Target, a DUF5619 domain-containing protein from Eubacteriales: MKAPKEIASKAERYEELKKEIDTLYEELEEFANANGFEDFWINGFGVSQEPNGEEQFNGEYCDQWMRGEDSGDGIYYYPIEGSTQYFWIAYAF

Starting antibody Fv, each chain numbered sequentially: VH: QVQLQESGPGLVKPSETLSLTCTVSGGSITMRRQLWGWIRQPPGKGLEWIGSINHSGTAYYNPSLKSRVTISVDTSKNQFSLKMNSMTAADTAVYYCARERLRKPSFFSDGVTADLDYWGQGTLVTVSS VL: QSALTQPPSVSGAPGQRVAISCTGSSANIGADTHIHWYQQLPRTAPKLLIYGRSLRASGVPDRFSGSQSGTSASLVITGLQPEDEADYFCQSYDDNVNLTVFGTGTKVTVL

All structures and outcomes here are computed predictions, not measurements.

## Candidate 1

One would expect heavy-chain R32A with light-chain L55G to bind more weakly than the baseline, here the starting design. R32 in CDR-H1 hydrogen-bonds to target D39 and D70, while L55 in CDR-L2 rests against target E26. The candidate cannot be placed reliably, so blaming the loss of either side chain is only an inference.

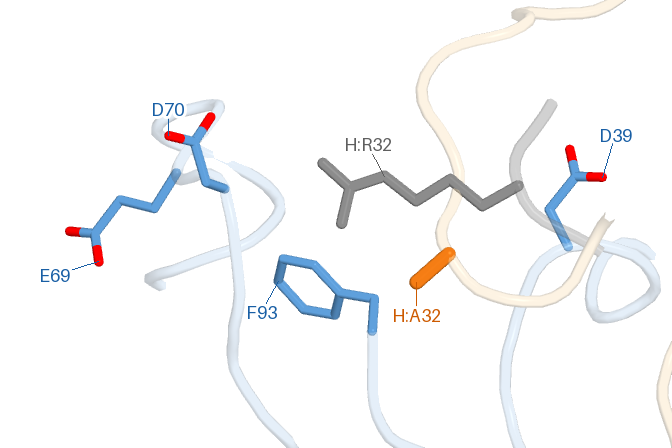
Heavy-chain R32A near target D39, E69 and D70, with the old side chain gray, the new one orange and target residues blue. In every panel, a dashed line is a polar contact in that particular model; the text goes by what most predictions agree on, which may be fewer bonds.

## Candidate 2

With heavy-chain R33K and F107L, the antibody is predicted to bind better, and both changes enter the baseline. K33 stays against target D39, F40 and W41 but gives up arginine's links to E29, N33 and E38. In CDR-H3, L107 keeps target Y25 and trades I21 for N43. Heavy-chain K104 gains a hydrogen bond to N43, while heavy-chain R103 loses its salt bridge to target E30. A better fit near N43 may outweigh the losses, though neither change is tested alone.

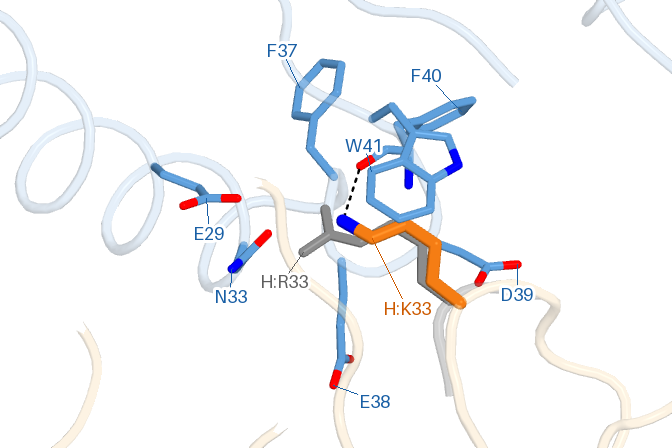
Heavy-chain R33K near target E29, N33 and F37 through W41.

## Candidate 3

Checked in silico, heavy-chain F108S with light-chain G52R looks like a downgrade. F108 lies against target K18, I21 and D22, whereas serine finds no lasting contact, and heavy-chain S106 and L107 lose their hydrogen bonds to D22. R52 adds salt bridges to target E26 and E29, apparently too little to compensate for a loosened CDR-H3.

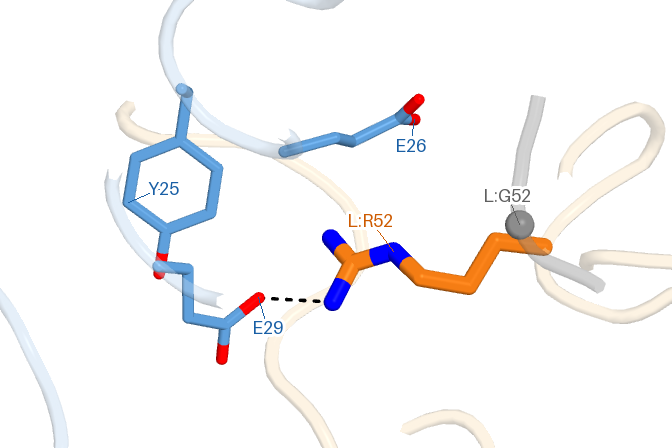
Light-chain G52R beside target Y25, E26 and E29.

## Candidate 4

With heavy-chain L107F and F108Q in place, the antibody is predicted to fall far short of the baseline. F107 returns to target I21 and Y25, but Q108 does not hold the helix. Hydrogen bonds from heavy-chain K104 and S106 to target N43 and D22 also disappear. Like serine, glutamine probably lacks the broad nonpolar face that position 108 needs.

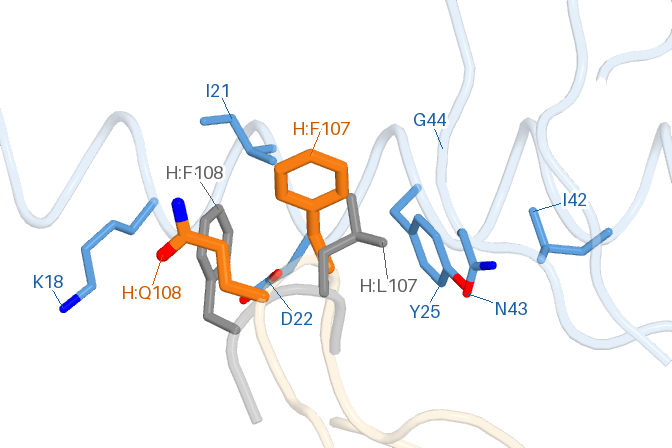
Heavy-chain L107F and F108Q near target K18, I21, D22, Y25 and N43.

## Candidate 5

Set against the baseline, heavy-chain S106G and L107F with light-chain L55Y give much weaker predicted binding. Glycine lacks serine's hydroxyl and loses the hydrogen bond to target D22. With F107 back on target I21, heavy-chain K104 again loses its bond to target N43. Y55 meets target E26 as leucine does, which suggests the trouble lies in CDR-H3.

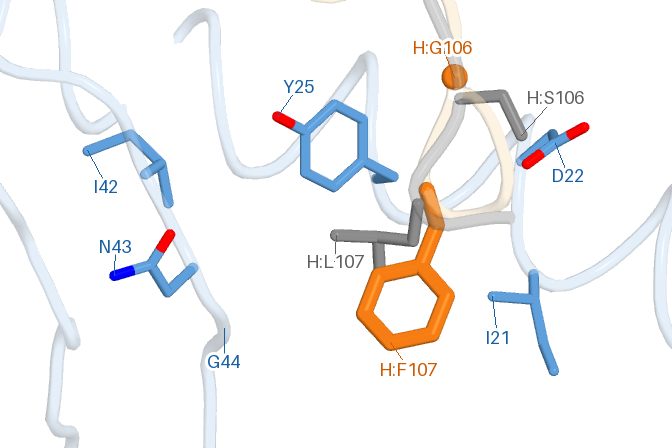
Heavy-chain L107F and S106G near target I21, D22, Y25 and N43.

## Candidate 6

With light-chain G52Y and L55V, the antibody is expected to bind far less avidly. Y52 leans on target E26, which glycine only grazes, and hydrogen-bonds to E29, but the shorter V55 nearly loses E26. Heavy-chain L107 also loses its backbone bond to target D22. That happens with R52 too, so bulk at position 52 may displace CDR-H3.

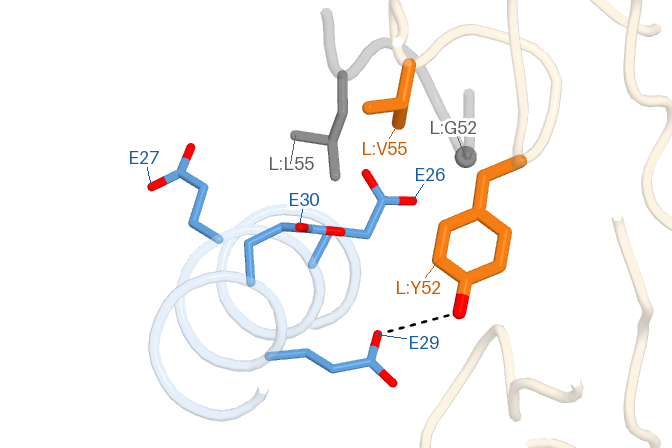
Light-chain L55V and G52Y beside target E26, E27, E29 and E30.

## Candidate 7

One would expect heavy-chain Q34A and R101Y with light-chain L55M to bind far more tightly, and all three join the baseline. Y101 exchanges arginine's salt bridge to target E30 for hydrogen bonds to target N33 and the E38 backbone, plus packing against E38. Flexible M55 reaches target E27 as well as E26, and heavy-chain K33 gains a salt bridge to target E29. Q34 only brushes E38 by this stage, so alanine sacrifices little. The gain belongs to the combination.

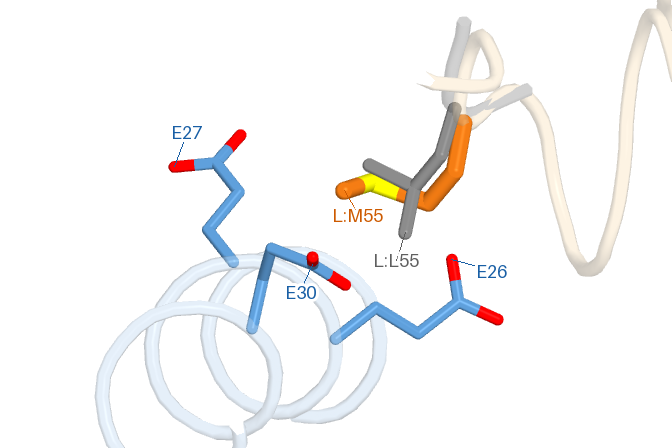
Light-chain L55M beside target E26, E27 and E30.

## Candidate 8

With heavy-chain L102G, P105W and V112A, modelled binding is much worse. G102 all but abandons target W41, although A112 still reaches it, and W105 engages target D22 no more than proline does. New contacts elsewhere, including light-chain bonds to target E26, do not rescue the candidate. Thinner cover on W41 or altered loop flexibility could be responsible.

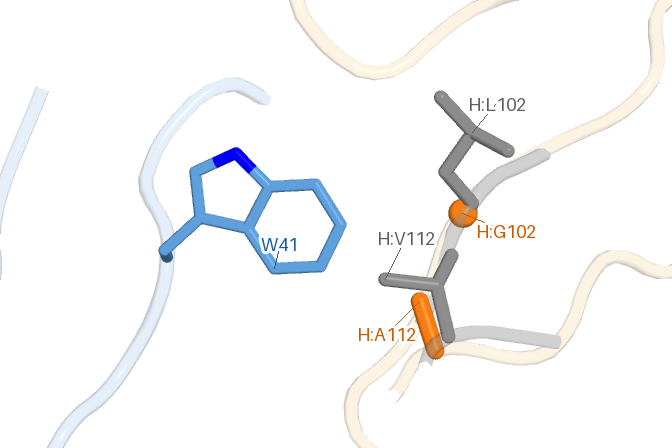
Heavy-chain V112A and L102G around target W41.

## Candidate 9

In silico, heavy-chain M31Q with S106K looks like a large downgrade. Q31 keeps methionine's contact with target D39 but not E38. K106 sits against target D22 without serine's hydrogen bond or a new salt bridge, and heavy-chain F108 comes off target K18 and I21. Lysine may be too long here despite its complementary charge.

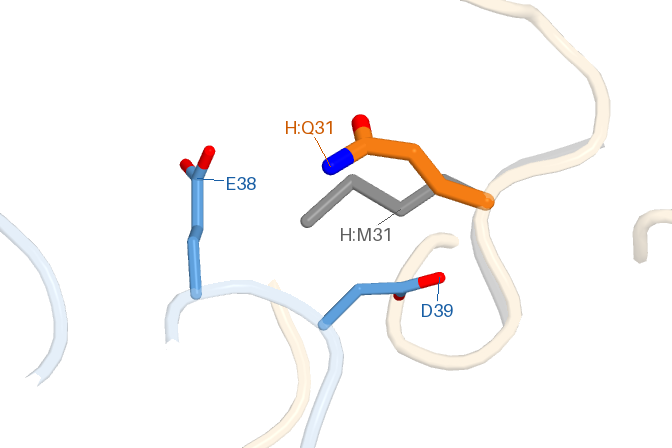
Heavy-chain M31Q beside target E38 and D39.

## Candidate 10

With heavy-chain R99Y and L102D plus light-chain Y51M, the antibody is predicted to underperform the baseline badly. No dependable pose emerges. In the baseline, R99 forms a salt bridge with target E38, L102 covers target W41, and framework Y51 hydrogen-bonds to target E30. Each replacement removes the matching chemistry, and aspartate may also be repelled by this acidic surface.

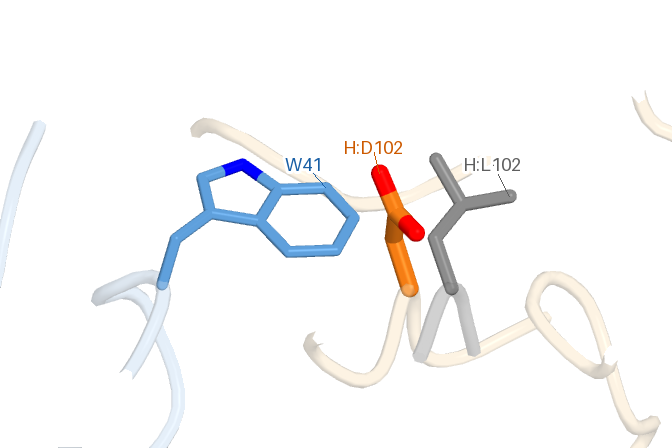
Heavy-chain L102D near target W41, laid onto the earlier design's pose.

## Candidate 11

Versus the baseline, heavy-chain K33N, R103K and F108M give far weaker computed binding. K33 and R103 both pair with target E29, and F108 lies on the helix around target I21. Asparagine removes a charge, lysine shortens the reach and methionine drops the ring, but the candidate's placement is too uncertain to show which matters.

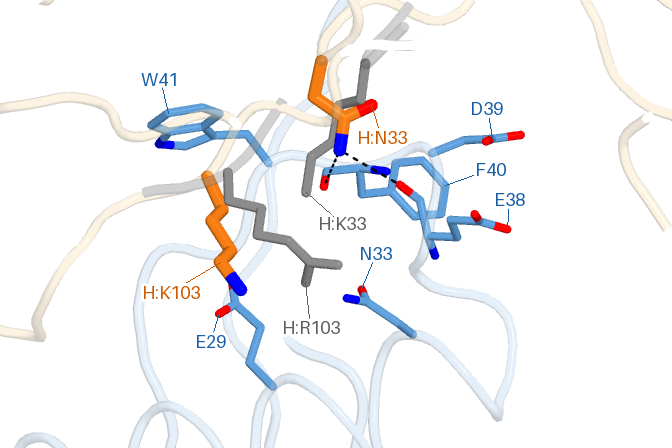
Heavy-chain K33N and R103K near target E29, N33 and E38 through W41.

## Candidate 12

With heavy-chain M31S, L102H and S106G, the prediction is for far less avid binding. The new contacts cannot be read with confidence. Polar residues replace the hydrophobic ones against target E38, D39 and W41, and the hydroxyl facing target D22 is gone, so several footholds may weaken together.

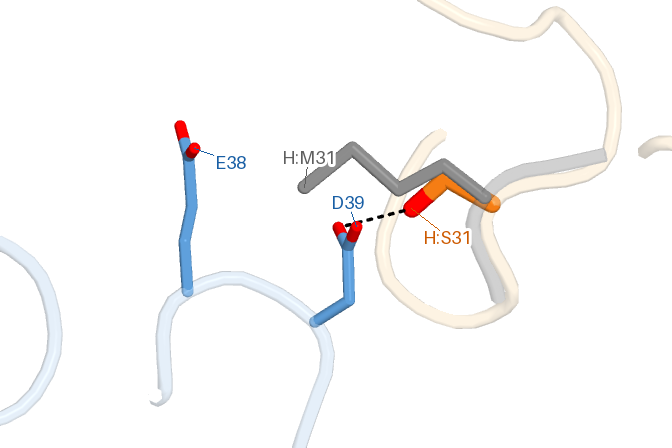
Heavy-chain M31S beside target E38 and D39.

## Candidate 13

One would expect heavy-chain M31R with light-chain R53S to bind much more weakly. R31 forms salt bridges to target E38 and D39, where methionine only packs, but heavy-chain R99 and K33 lose their respective bonds to those residues. S53 gives up arginine's hold on target D22 and E26. The added charge may simply compete with existing partners.

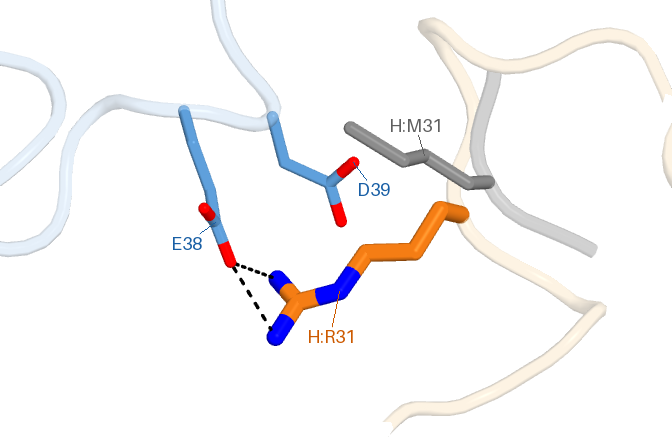
Heavy-chain M31R beside target E38 and D39.

## Candidate 14

With heavy-chain L102Y and K104Q, the antibody is predicted to bind far worse. Both positions still touch target W41, but Q104 lacks lysine's contact with target Y25 and hydrogen bond to N43. Heavy-chain L107 also leaves N43, and heavy-chain R103 loses its bridge to target E29. Lysine's long chain and terminal amine may help organize this stretch, though tyrosine's bulk could also disturb it.

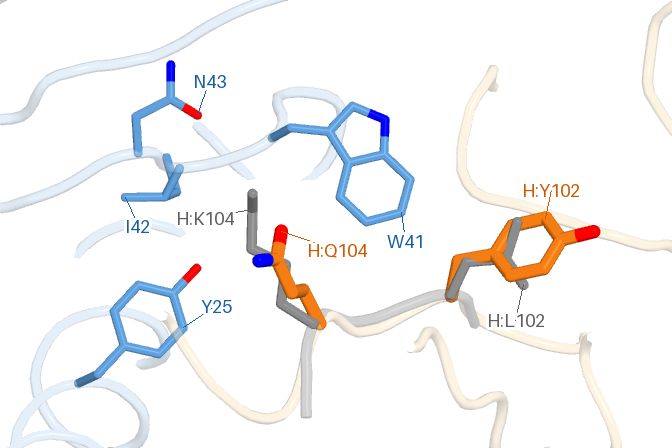
Heavy-chain K104Q and L102Y near target Y25, W41, I42 and N43.

## Candidate 15

Checked computationally, heavy-chain K33Y with S106R looks like a steep downgrade. There is no trustworthy pose to inspect. Tyrosine cannot reproduce lysine's salt bridge to target E29 and may crowd D39 through W41. Arginine, like lysine earlier, may be too large for serine's place beside target D22.

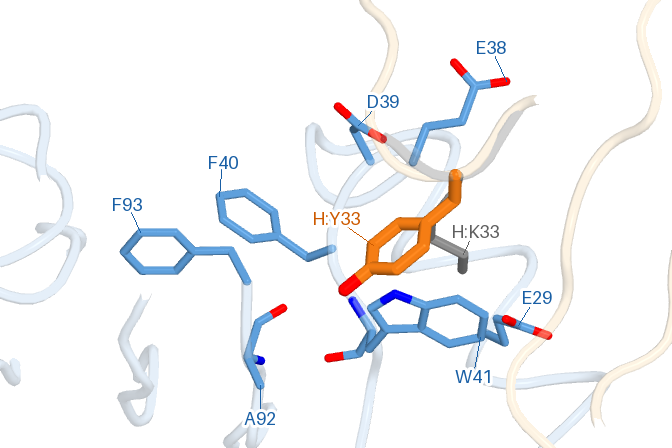
Heavy-chain K33Y near target E29 and E38 through W41, laid onto the earlier design's pose.

## The resulting design

Candidate 7 is the best overall, carrying heavy-chain R33K, Q34A, R101Y and F107L with light-chain L55M. It is predicted to bind far better than the start, with moderate confidence in the interface.

Final sequence: VH: QVQLQESGPGLVKPSETLSLTCTVSGGSITMRKALWGWIRQPPGKGLEWIGSINHSGTAYYNPSLKSRVTISVDTSKNQFSLKMNSMTAADTAVYYCAREYLRKPSLFSDGVTADLDYWGQGTLVTVSS VL: QSALTQPPSVSGAPGQRVAISCTGSSANIGADTHIHWYQQLPRTAPKLLIYGRSMRASGVPDRFSGSQSGTSASLVITGLQPEDEADYFCQSYDDNVNLTVFGTGTKVTVL

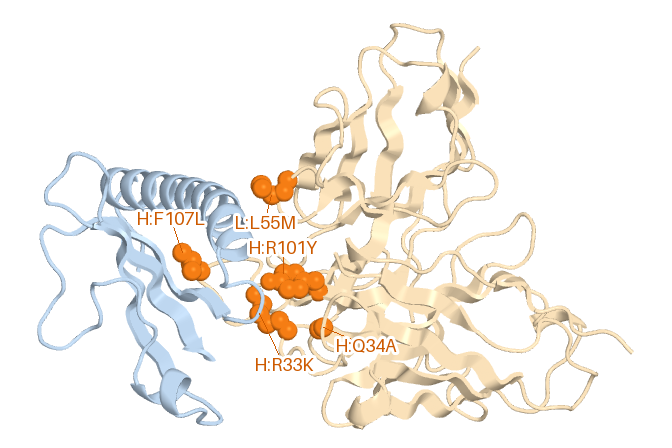
The whole final complex, with the target pale blue, the antibody pale orange and side chains that differ from the start as orange spheres.

## What the predictions favor

Because every candidate combines changes, preferences at single positions are inferences. On the acidic patch, the predictions favor heavy-chain K33 and R103 at target E29, and heavy-chain R99 at target E38, supported by heavy-chain M31 packing and Y101 hydrogen bonds. Target W41 suits aliphatic cover from heavy-chain L102 and V112.

Along the helix, they favor heavy-chain K104 and L107 spanning target Y25 and the strand residue N43, a small hydrogen-bonding heavy-chain S106 at target D22, and aromatic heavy-chain F108 on target K18 and I21. Light-chain Y51 offers a hydroxyl to target E30, while the long light-chain R53 and M55 cover target D22, E26 and E27.

They disfavor polar replacements at heavy-chain 31, 102 and 108, glycine or long basic residues at heavy-chain 106, uncharged residues at heavy-chain 33, and bulk at light-chain 52. Even on this acidic target, extra salt bridges bring no predicted gain when they come at the cost of the existing hold around D22.